# A minibinder for a VOC domain-containing protein, mutation by mutation

The binder covers a surface of the target, a VOC domain-containing protein, made mostly of β-strands and their connecting loops. Aromatic side chains lie among charged ones there, beside a loop of proline and glycine.

Target sequence: MYEIDFVEFPSSSAAGSSGFFEKAFGWTATAYGPAYTDVQSGGVVSFGFQQDTAQQTAAPLVTIRTDDLARARASVEAAGGIVTVEPFSFPGGRRFHFREPGGAELAVWSPDS

The starting design is a helical minibinder of 82 residues: QVDLYFPAHALRKAVKAGDEAIDKFIKNSKEVIAKMTKAERKKMKEIFEAAAKENEKRGDEKSKKQAKALRILIDFIDKVDQ

Every structure and outcome here comes from computation, and none has been confirmed by experiment.

## L4M

The binder's loop residue Leu4 only grazes target Gln55. Would a colleague be justified in expecting L4M to weaken binding?

No, predicted binding is comparable. Met4 finds no lasting contact, suggesting that this side chain contributes little. The start remains the working design, which changes only when a candidate outranks it.

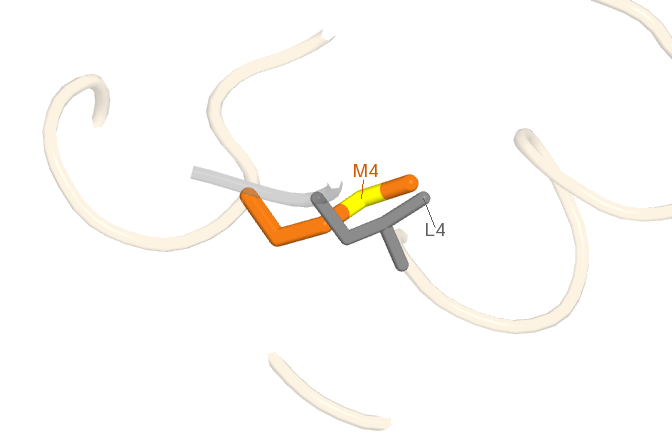
L4M, with the old side chain gray and the new one orange; target residues, blue in other close-ups, are too distant to be drawn. Only one of the repeated predictions is pictured each time, with dashes for its possible hydrogen bonds; the text follows the consensus of the predictions, so the two can differ.

## A10E

Ala10, in the binder's first helix, rests against target Gly92 and Trp109. Would A10E be a gain or a loss?

A predicted loss. Glu10 forms a salt bridge with target Arg65 and keeps Trp109, but leaves Gly92 and approaches the negative Asp5. Repulsion and added bulk may outweigh the bridge.

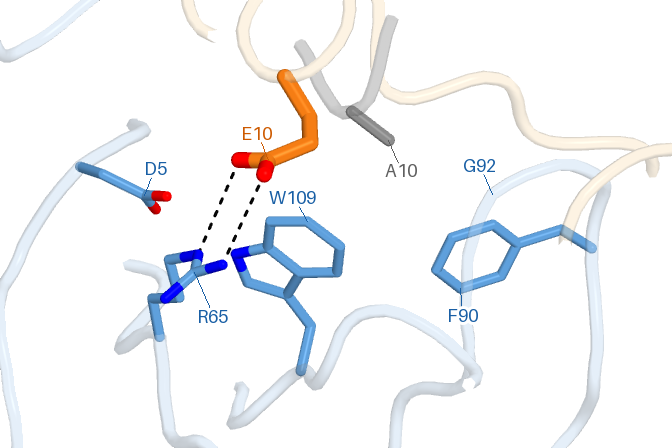
A10E with target Asp5, Arg65, Gly92 and Trp109.

## A51G

Ala51, in the binder's third helix, lies against target Tyr32. Might A51G be expected to bind more poorly?

No, it is predicted to bind better and becomes the working design. Gly51 makes a backbone-to-backbone hydrogen bond with target Ala31, and binder Leu4 gains a backbone hydrogen bond to target Gln55. The helix may settle differently against the strand, though neither bond is necessarily the cause.

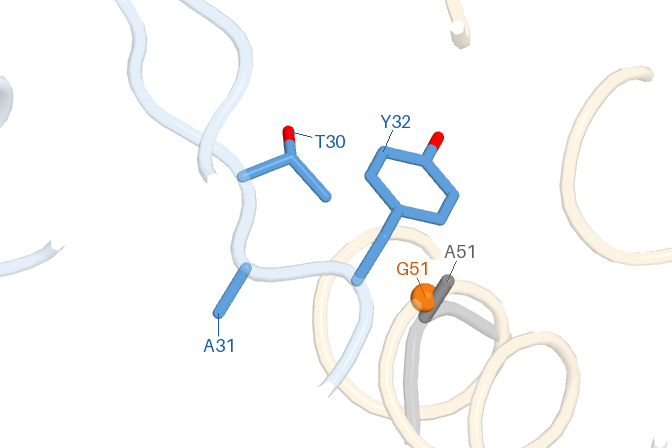
A51G with target Thr30, Ala31 and Tyr32.

## L4Y

Binder Leu4 now has that backbone bond to target Gln55. Is it true that L4Y weakens binding?

No, modelled binding is much the same. Tyr4 merely brushes target Asp52 and Gln55, so its ring seems to find little to cover.

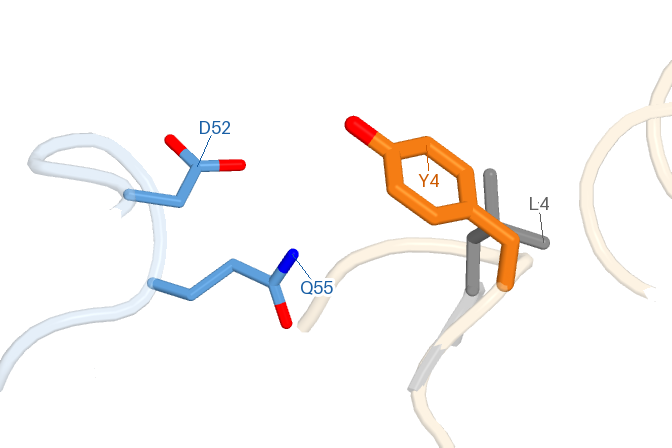
L4Y with target Asp52 and Gln55.

## Y5M

Tyr5, in the binder's first helix, hydrogen-bonds to target Glu8 and Arg95 and nestles among Tyr36, Phe88 and Phe90. Would Y5M help or hurt?

It is predicted to hurt. Met5 touches only target Arg95, probably because it lacks both the ring for the aromatic cluster and the hydroxyl for the charged pair.

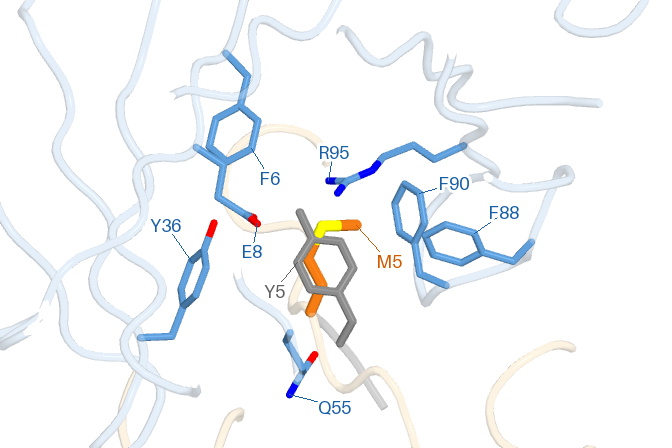
Y5M with target Glu8, Tyr36, Phe88, Phe90 and Arg95.

## F48M

Phe48, in the binder's third helix, leans on target Pro91. Might F48M loosen binding?

No, similar binding is expected. Met48 still meets Pro91, although binder Ala10 loses target Gly92. A flexible hydrophobic side chain apparently serves as well as a ring.

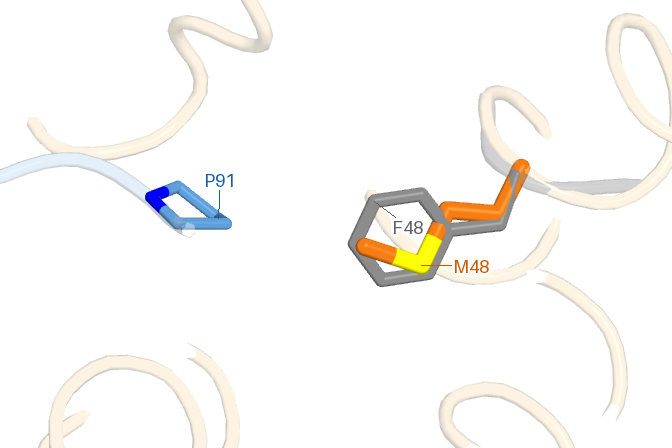
F48M with target Pro91.

## A8S

Ala8, in the binder's first helix, touches target Tyr32 and Asp38. A colleague suspects that A8S binds more poorly; does it?

No, computed binding is comparable. Ser8 keeps Tyr32 and hydrogen-bonds to Asp38, while binder Lys24 gains a salt bridge with target Asp112. These polar contacts may only repay the cost of shedding water.

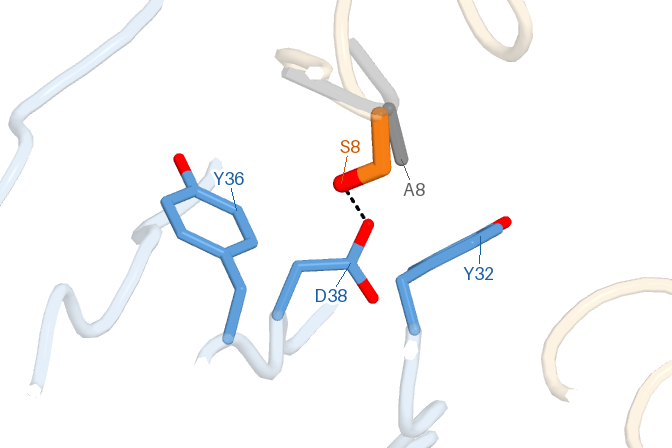
A8S with target Tyr32, Tyr36 and Asp38.

## R58L

The binder's loop residue Arg58 lies on target Thr28 and hydrogen-bonds to Thr30 and the Ala29 backbone. Is R58L a gain or a loss?

Neither, by prediction. Leu58 keeps only Thr28, and binder Met36 loses target Pro91. The arginine's hydrogen bonds seem dispensable, perhaps because water can replace them.

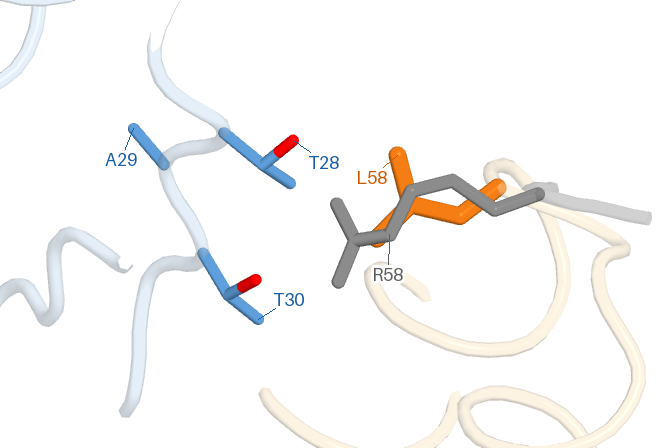
R58L with target Thr28, Ala29 and Thr30.

## N28H

Asn28, in the binder's second helix, touches target Ser113. Should we expect poorer binding from N28H?

No, the prediction is about level. His28 hydrogen-bonds to the backbones of target Phe90 and Gly93 and contacts Gly92 and Ser113. Losses elsewhere may offset this: binder Leu4 gives up its bond to target Gln55, and binder Met36 leaves target Pro91.

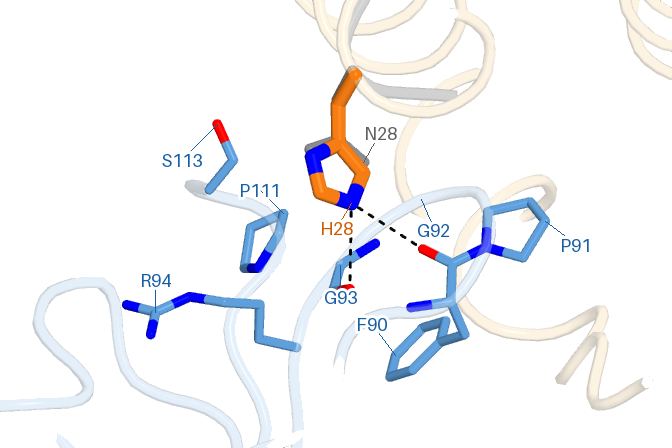
N28H with target Phe90, Gly92, Gly93 and Ser113.

## Q66M

Gln66, in the binder's fourth helix, scarcely reaches target Tyr32. Is it fair to suspect that Q66M weakens binding?

No, predicted binding holds steady. Binder Phe25 picks up target Pro91, but Met66 only skims Tyr32 and is probably too peripheral to matter.

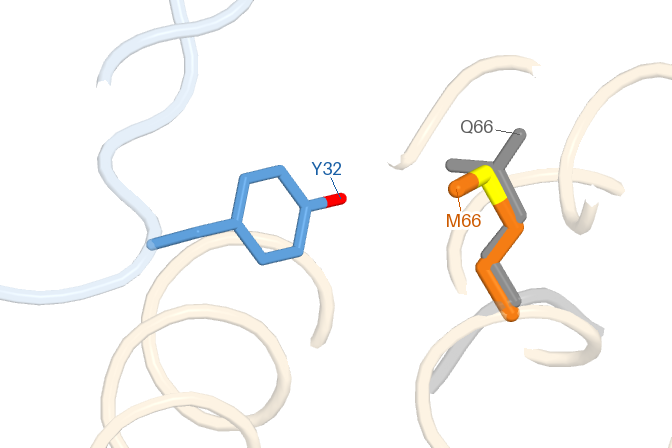
Q66M with target Tyr32.

## K13R

Lys13, in the binder's first helix, touches target Asp5 and hydrogen-bonds to the Val44 backbone. Would K13R strengthen or weaken binding?

Neither change is predicted. Arg13 forms salt bridges with target Glu3 and Asp5 and lies against Trp109 and Arg65. Repulsion from that positive arginine may cancel the benefit.

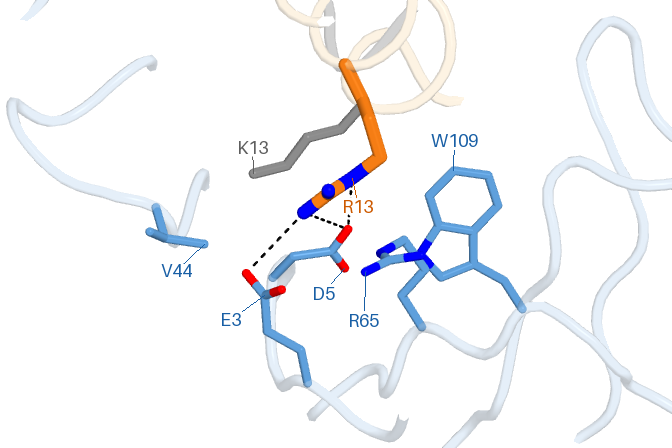
K13R with target Glu3, Asp5, Val44, Arg65 and Trp109.

## E54L

Glu54, in the binder's third helix, covers target Thr30 and Ala31. Might the E54L candidate bind more poorly?

Yes, poorer binding is expected. Leu54 retains only Thr30, and binder Ala8 loses target Asp38. Leucine's shape may fit this stretch of strand less well.

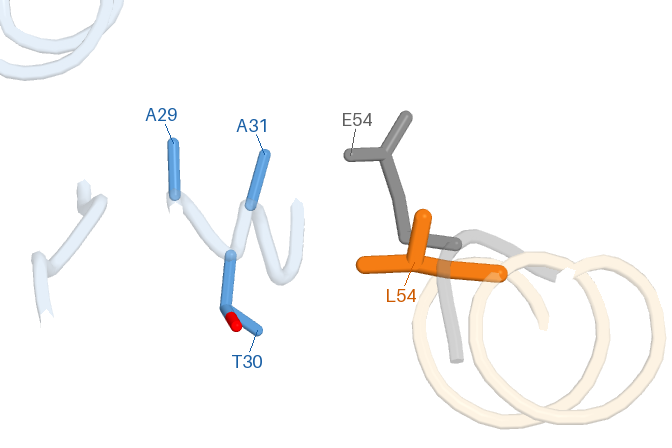
E54L with target Ala29, Thr30 and Ala31.

## G51Q

Binder Gly51 shares a backbone hydrogen bond with target Ala31. Does G51Q weaken binding, as a colleague might suppose?

No, modelled binding is comparable. Gln51 trades that bond for contact with target Tyr32. Binder Asp3 gains a salt bridge with target Arg95, while binder Tyr5 shifts its packing from target Phe90 and Arg95 to Tyr32. The rearrangement may compensate, so glycine does not appear essential.

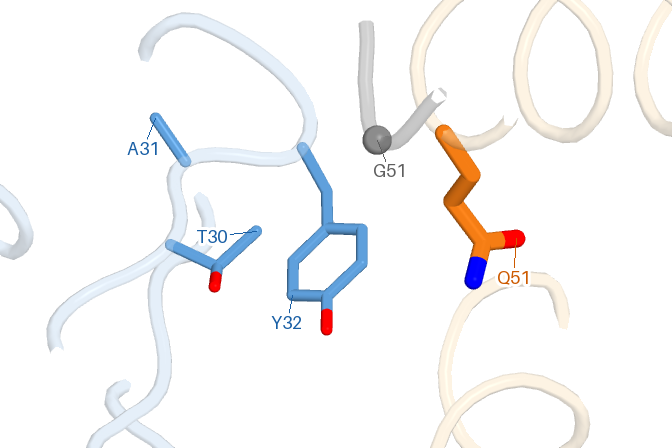
G51Q with target Thr30, Ala31 and Tyr32.

## K13Q

Binder Lys13 still meets target Asp5 and the Val44 backbone. Would K13Q be a gain or a loss?

A predicted gain, making A51G+K13Q the working design. Gln13 hydrogen-bonds to target Arg65. A neutral amide probably suits this positive neighbour better than lysine or arginine does.

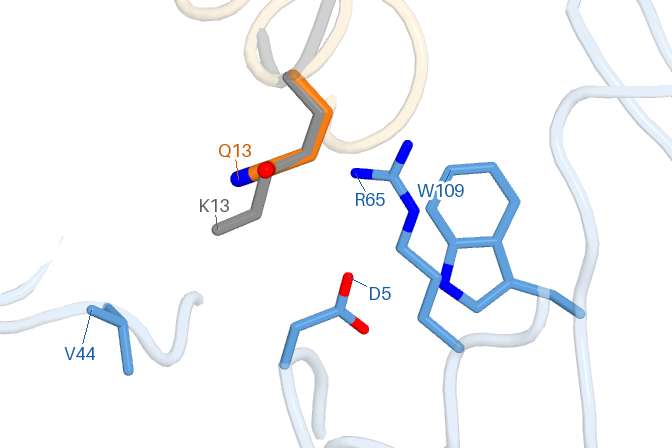
K13Q with target Asp5, Val44, Arg65 and Trp109.

## Y5L

Binder Tyr5 bonds to target Glu8 and Arg95 amid Tyr36, Phe88 and Phe90. Might Y5L bind less well?

Yes, weaker binding is predicted. Leu5 keeps only Tyr36. Binder Phe6 loses target Tyr32 and Pro91, and binder Asp3 pairs with target Arg95 but nears the like-charged Glu8. As with methionine, hydrophobicity alone seems a poor substitute for tyrosine.

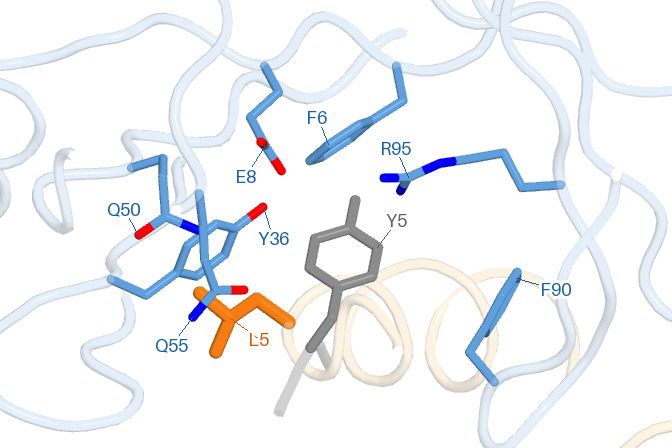
Y5L with target Glu8, Tyr36, Phe90 and Arg95.

## A10E added to A51G+K13Q

Binder Ala10 still sits against target Gly92 and Trp109, now with binder Gln13 nearby. Is it true that A10E weakens binding here?

Yes, and the predicted loss is large. Glu10 presses on target Phe90 and Trp109 without a salt bridge, likely stranding a charge against nonpolar rings.

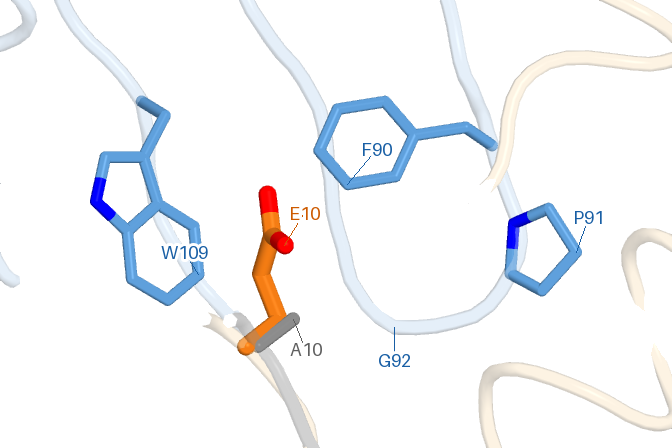
A10E with target Phe90, Pro91, Gly92 and Trp109.

## D3M

The binder's loop residue Asp3 makes glancing contact with target Phe88. Would D3M help or hurt?

Neither, as computed. Met3 settles on Phe88 and forms a backbone-to-backbone hydrogen bond with target Ser89. Pinning down a flexible chain end may cost as much as these contacts return.

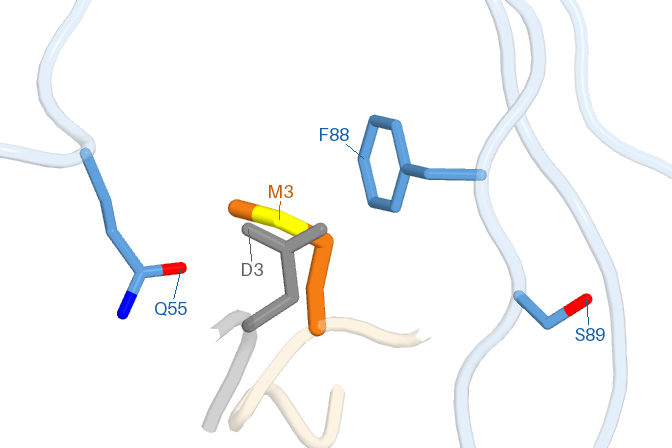
D3M with target Gln55, Phe88 and Ser89.

## M44Q

Met44, in the binder's third helix, rests on target Pro91. Might M44Q be expected to bind more poorly?

No, better binding is predicted, and the mutation joins the working design. Gln44 hardly reaches Pro91. Binder Gln1 gains target Val85 and Phe88, but binder Tyr5 loses target Glu8 and Phe90, and binder Asp3 nears Glu8. These mixed changes do not explain the gain.

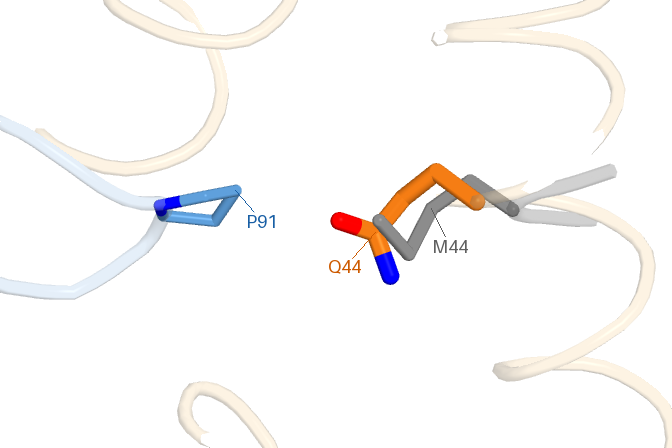
M44Q with target Pro91.

## E54I

Binder Glu54 covers target Thr30 and Ala31 and now hydrogen-bonds to the Ala31 backbone. Would a colleague be justified in expecting E54I to weaken binding?

No, predicted binding is comparable, and Glu54 stays. Ile54 touches only Thr30, as leucine did. The different outcome could reflect side-chain shape or the changed working design.

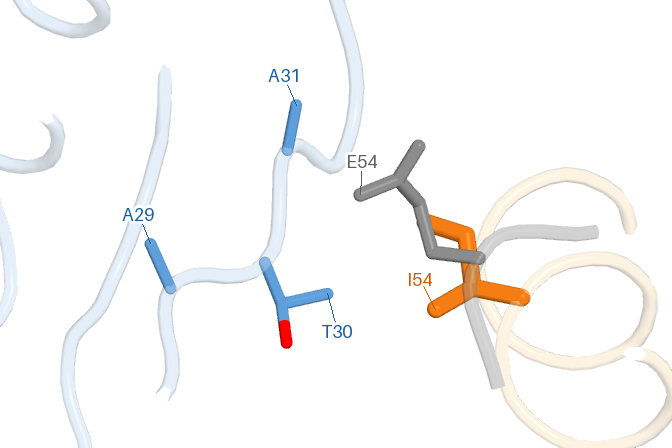
E54I with target Ala29, Thr30 and Ala31.

## A51G+K13Q+M44Q

The best candidate carries A51G+K13Q+M44Q. It is predicted to bind far better than the start, and its interface is modelled with confidence.

Final sequence: QVDLYFPAHALRQAVKAGDEAIDKFIKNSKEVIAKMTKAERKKQKEIFEAGAKENEKRGDEKSKKQAKALRILIDFIDKVDQ

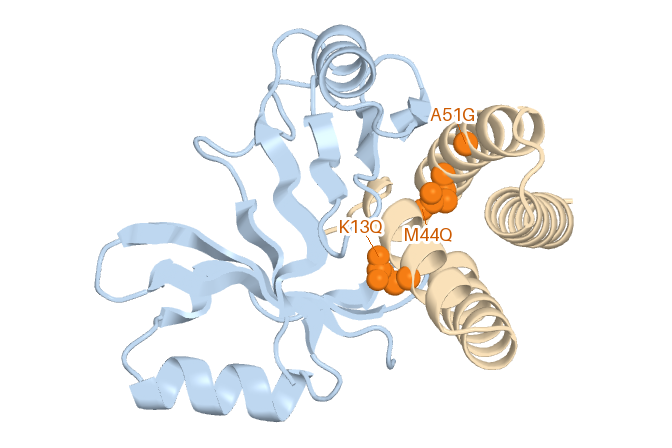
The final complex, with the target pale blue, the binder pale orange and side chains that differ from the start as orange spheres.

What does this target want from a binder?

The predictions favor an interface built around the binder's first helix. Its Tyr5 meets target Tyr36, its Phe6, His9, Ala10 and Gln13 gather around target Trp109, and its Arg12 pairs with target Asp38. The second helix covers the target's Pro91 and Gly92 loop, while the third follows the strand from Thr28 to Tyr32.

Among the binder side chains tried, the predictions favor tyrosine at position 5, small uncharged alanine at 10, and neutral, polar glutamine at 13 and 44. Glycine outranks alanine at 51, where glutamine does about as well as glycine. Positions 3, 4, 8, 28, 48, 58 and 66 tolerate the mutations tried, but extra contacts there bring no predicted gain.

The predictions argue against methionine or leucine at 5, leucine at 54 (although isoleucine is tolerated in the final background), and above all glutamate at 10.